User: The target is the anti-sigma factor antagonist from Hydrogenophilales bacterium 28-61-23.

Target sequence: MQIKLEAAPNKAVLKLNGRFDFHSHRDFRTAYEDAMQETGVHEIVIDFQDVDYLDSSALGMLLLLREKSEAVGKTVSLTGLQGMVKQVLEIANFGKLFTVTG

Starting antibody, numbered sequentially along each chain: VH: QVQLVQSGAEVKKPGASVKVSCKASGYVFVVFPVNWVRQAPGQGLEWMGWILAIFDETNYAQKVQGRVTMTADTSTSTAYMDLRSLRSDDTAVYYCARLDPDFPGGEGMDFGVWGQGTTVTVSS VL: DIVMTQTPLSLSVTPGQPASISCKSSQSLLNSDGYTSLYWYLQKPGQPPQLLIYEASNRASGVPDRFSGSGSGTDFTLKISRVEAEDVGIYYCMQGLELPYTFGQGTKVEIK

Reply: All structures and binding changes here are computed predictions, unconfirmed by measurement.

User: What is expected from VH p.Phe55Tyr with VH p.Pro104Ile?

Reply: Binding is likely comparable to the start, which remains the working design. In CDR-H2, VH Tyr55 keeps phenylalanine's packing on target Asp55 and Val88 and adds a hydrogen bond to the target's Leu54 backbone. In CDR-H3, VH Ile104 loses proline's contact with target His25, while VH Phe103 trades target Leu64 for Ser56 and Ser57. Gains and losses may cancel.

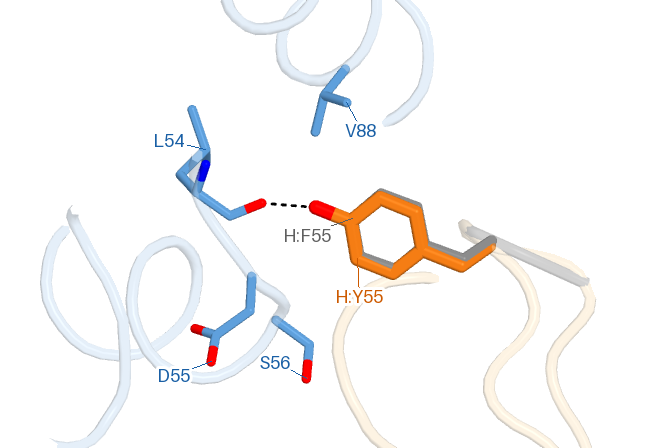
VH p.Phe55Tyr near target Leu54, Asp55 and Val88, with the old side chain gray, the new one orange and target residues blue. In every panel, a dashed line is a polar contact in that particular model; the discussion ignores those that don't recur across predictions.

User: Any binding penalty from VH p.Met109Gly with VL p.Gly34Gln?

Reply: None; the prediction is a bonus, and this becomes the working design. VH Met109 rests on target Leu64 and VL Gly34 grazes target Arg26, yet neither replacement makes a lasting contact. Instead the pose shifts: VH Pro104 reaches target Gly60 and Leu64, and VL Tyr35 hydrogen-bonds to target Arg26, though some VH packing is lost. The repositioning may explain the gain, but neither mutation can be credited alone.

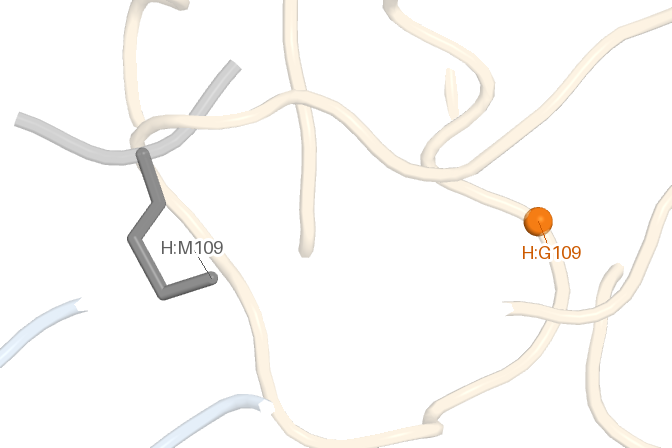
VH p.Met109Gly, with the old binder laid onto the new pose and no target residue close enough to draw.

User: Does VH p.Val28Ile with VL p.Asp33Tyr raise, lower or preserve binding?

Reply: It is predicted to lower it sharply, so the pair is dropped. In the working design, VH Val28 in CDR-H1 touches target Leu63, and VL Asp33 in CDR-L1 hydrogen-bonds to target His23. Both replacements add bulk and tyrosine removes a charge, but the candidate has no reliable pose to show what matters.

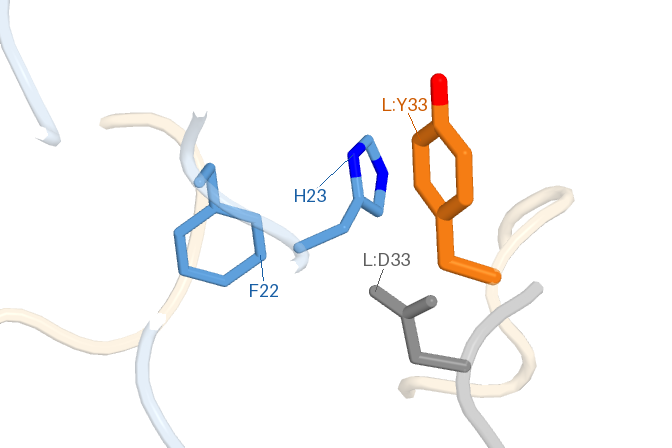
VL p.Asp33Tyr beside target Phe22 and His23.

User: How should VH p.Gly108Val with VH p.Phe111Lys compare with the working design?

Reply: Binding is likely improved, and both mutations carry forward. Neither CDR-H3 position has a steady contact beforehand. VH Val108 now lies against target Gly60 and Leu64, taking over from VH Pro104, while VH Lys111 stays uninvolved. The pose moves, bringing VH Val30 onto target Ala92 and VH Ile54 onto target Val88, but breaking VL Glu55's salt bridge to target Arg26. Added nonpolar packing plausibly helps, though neither mutation is isolated.

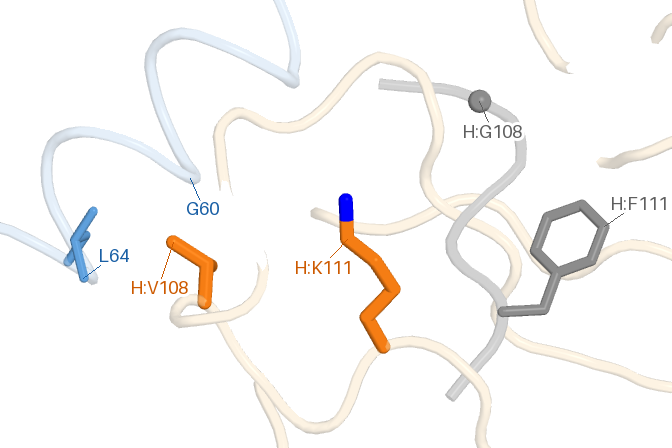
VH p.Gly108Val and VH p.Phe111Lys with target Gly60 and Leu64, the old binder laid onto the new pose.

User: Is there a penalty for VH p.Val31Ser with VH p.Pro101Ile?

Reply: Yes, a large predicted penalty, and neither is kept. VH Val31 nestles among target Leu59, Leu63 and Phe94, whereas VH Pro101 only brushes target Phe22. No dependable pose emerges. Serine seems ill suited to that hydrophobic patch, but losing proline could also disturb CDR-H3.

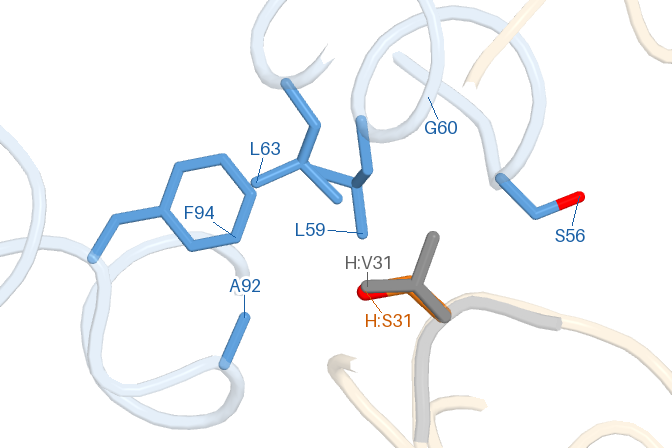
VH p.Val31Ser among target Leu59, Leu63 and Phe94.

User: Which way does binding move with VH p.Val31Ile and VH p.Glu107Asp?

Reply: Down, by prediction, so the working design stands. VH Ile31 retains target Leu59 and Leu63 but loses Phe94. VH Glu107 packs against target Leu64 and forms a salt bridge with Lys68; the shorter aspartate merely skims target Leu64 and Glu67. Either loss could be responsible.

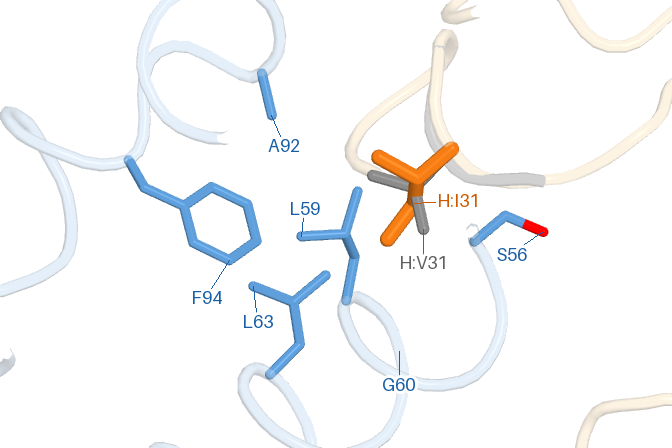
VH p.Val31Ile among target Leu59, Leu63 and Phe94.

User: What is the outlook for VL p.Asp33Glu?

Reply: Binding is likely improved, and this becomes the working design. Aspartate contacts target His23 and His25 and hydrogen-bonds through its backbone to target Arg26. Glutamate keeps that backbone bond, adds one to Arg26's own backbone, and lies against target Phe22 and His23. VL Ser32 takes over hydrogen bonding to target His23, and VH Phe55 gains target Met84, although VH Glu107 loses its salt bridge. With charge unchanged, the extra reach probably accounts for the benefit.

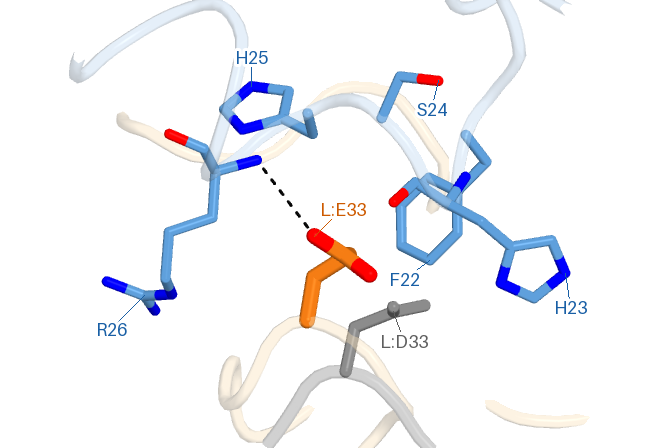
VL p.Asp33Glu beside target Phe22, His23, His25 and Arg26.

User: Any cost to VH p.Phe32Ile with VL p.Ser32Lys?

Reply: Yes, a heavy one is predicted, and both are discarded. VH Phe32 leans on target Leu63, and VL Ser32 hydrogen-bonds to target His23. The candidate cannot be placed with confidence. Losing the aromatic ring might hurt, as might a long, positive lysine near the target's histidines and Arg26.

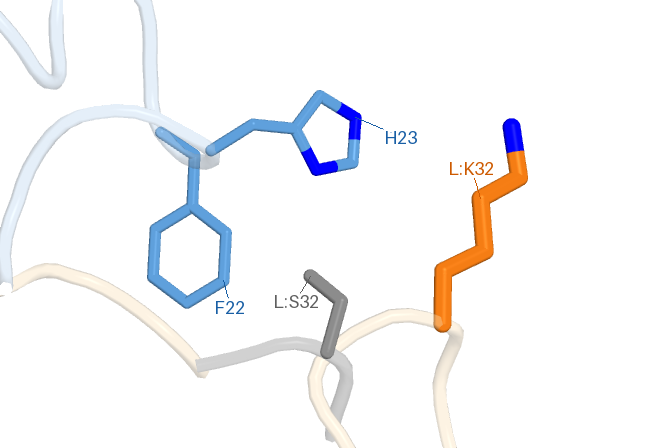
VL p.Ser32Lys beside target Phe22 and His23.

User: Does VH p.Val31Ser alone raise, lower or preserve binding?

Reply: It lowers predicted binding greatly and is not adopted. Again no trustworthy pose appears, so this mutation is enough without the proline change. The likely reason is that a small, polar serine cannot replace valine's hydrophobic packing against target Leu59, Leu63 and Phe94.

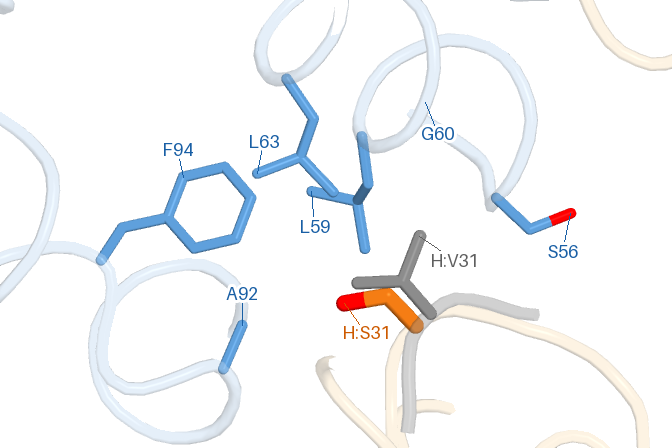
VH p.Val31Ser with target Leu59, Leu63, Ala92 and Phe94.

User: How is VH p.Val28Ser with VL p.Tyr35Pro expected to fare?

Reply: Binding is likely much impaired, so neither stays. VH Ser28 only grazes target Leu63 and Leu97, where valine sits against Leu63. VL Pro35 gives up tyrosine's hydrogen bond and packing with target His25, and VL Asn31 leaves target Phe22. New CDR-L1 hydrogen bonds apparently cannot offset weakening both chains' contacts.

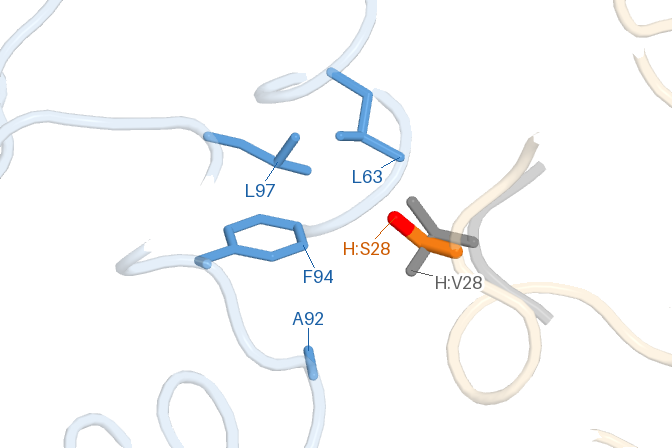
VH p.Val28Ser near target Leu63, Phe94 and Leu97.

User: Any penalty from VH p.Gly112Asn with VL p.Ser32Glu?

Reply: Yes, a penalty is predicted, and the working design is unchanged. VH position 112 has no steady contact either way, and VL Glu32 hydrogen-bonds to target His23 just as serine does. VH Glu107 even gains a salt bridge to target Arg29. The contacts do not explain this result.

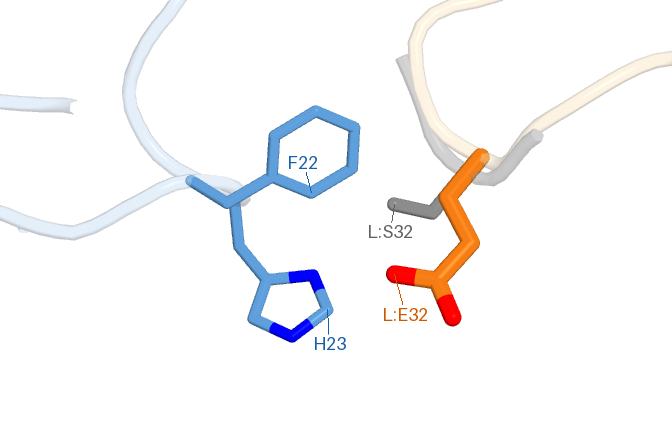
VL p.Ser32Glu beside target Phe22 and His23.

User: Is binding raised, lowered or preserved by VH p.Phe55Leu with VH p.Gly105Pro?

Reply: Lowered substantially in the model, so the pair is left behind. VH Leu55 loses the ring's contacts with target Asp55, Met84 and Val88. VH Pro105 meets target Phe22 and His25 and forms a backbone hydrogen bond to Arg29, which glycine hardly reaches. However, VH Pro104 loses target Phe22 and its hydrogen bond to His25, and VH Asp102 loses its bond to target Ser57. Both the missing ring and the rearranged loop may contribute.

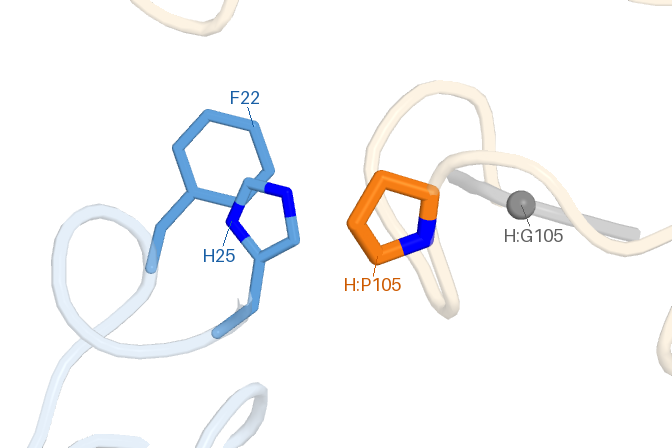
VH p.Gly105Pro near target Phe22 and His25, with the old binder laid onto the new pose.

User: What is the forecast for VH p.Leu52Phe with VL p.Tyr35Asp?

Reply: Binding is likely far weaker, and neither is retained. VH Leu52 contacts target Ser56, and VL Tyr35 engages target His25. With no credible pose, the cause is uncertain: phenylalanine may crowd the interface, and aspartate, like proline earlier, lacks tyrosine's ring and reach.

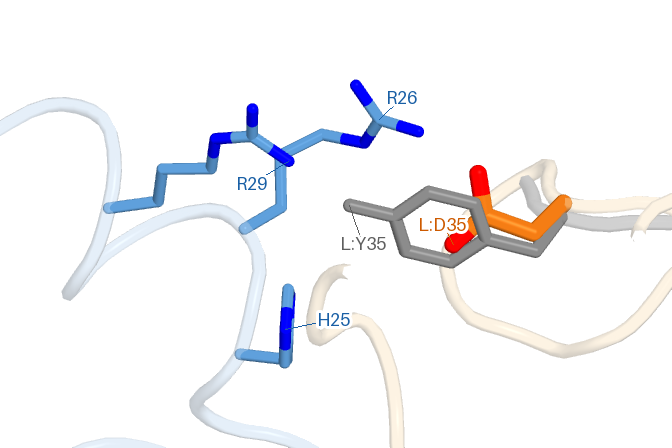
VL p.Tyr35Asp near target His25, Arg26 and Arg29, with the variant laid onto the earlier design's pose.

User: Does VH p.Phe55Tyr with VH p.Phe103Leu carry a penalty?

Reply: Yes, a large one by prediction, and the candidate is set aside. VH Tyr55 again hydrogen-bonds to the target's Leu54 backbone but lacks phenylalanine's contact with Met84. VH Leu103 keeps target Gly60 and gains Met61 but loses Ser56 and Ser57, and VH Pro104 loses its hydrogen bond to target His25. Tyrosine's earlier neutral showing casts suspicion on leucine, although that involved a different design and partner mutation.

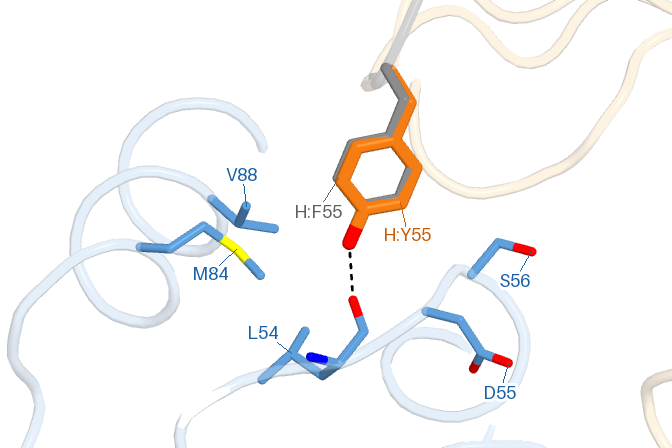
VH p.Phe55Tyr near target Leu54, Asp55, Met84 and Val88.

User: Does VH p.Phe32Tyr with VH p.Ile54Phe raise, lower or preserve binding?

Reply: It is expected to lower it sharply, so the working design holds. VH Phe32 touches target Leu63, and VH Ile54 fits against target Val88 and Ile91. A hydroxyl or a bulkier ring could disrupt these nonpolar contacts, but no convincing pose is available to check.

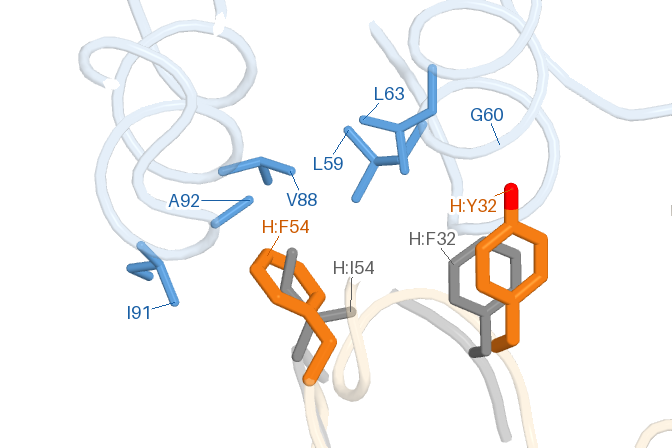
VH p.Phe32Tyr and VH p.Ile54Phe near target Leu63, Val88 and Ile91.

User: Which design is best overall?

Reply: The one carrying VH p.Gly108Val, p.Met109Gly and p.Phe111Lys with VL p.Asp33Glu and p.Gly34Gln. It is predicted to bind far better than the start, with a confidently modelled interface.

Its sequence: VH: QVQLVQSGAEVKKPGASVKVSCKASGYVFVVFPVNWVRQAPGQGLEWMGWILAIFDETNYAQKVQGRVTMTADTSTSTAYMDLRSLRSDDTAVYYCARLDPDFPGGEVGDKGVWGQGTTVTVSS VL: DIVMTQTPLSLSVTPGQPASISCKSSQSLLNSEQYTSLYWYLQKPGQPPQLLIYEASNRASGVPDRFSGSGSGTDFTLKISRVEAEDVGIYYCMQGLELPYTFGQGTKVEIK

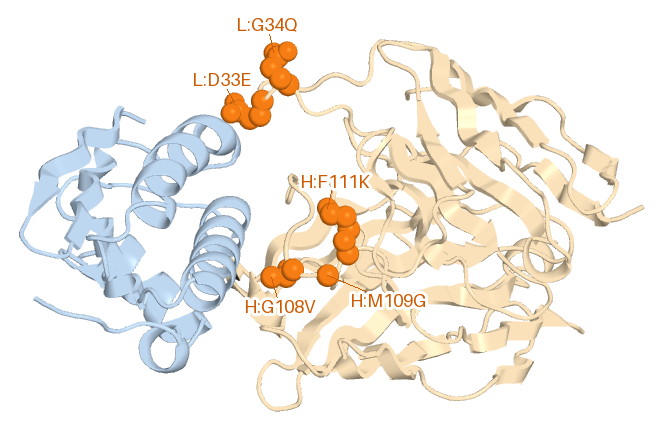
The whole final complex, with the target pale blue, the binder pale orange and side chains that differ from the start as orange spheres.

User: What does this target want from a binder?

Reply: The predictions favor hydrophobic coverage of its helices. The clearest case is VH Val31 against target Leu59, Leu63 and Phe94. Around it, VH Val28 and Phe32 cover target Leu63, VH Val30 meets target Ala92, and VH Ile54 and Phe55 cover the target's Met84, Val88 and Ile91 patch. VH Leu52 and Phe103 sit at target Ser56, with the ring extending to Ser57 and Gly60.

At the target's more polar Phe22 to Arg26 stretch, they favor packing combined with hydrogen bonds: VH Pro104, a small VL Ser32, the longer acid VL Glu33 and an aromatic VL Tyr35. The gains also come with valine at VH 108 and glycine at VH 109, though neither is a steady contact in the final model.

They argue most directly against serine at VH 31. Evidence from paired mutations also cautions against removing the rings at VH 32, 55 and 103 or VL 35, adding bulk at VH 52 or 54, and placing a charge at VL 32.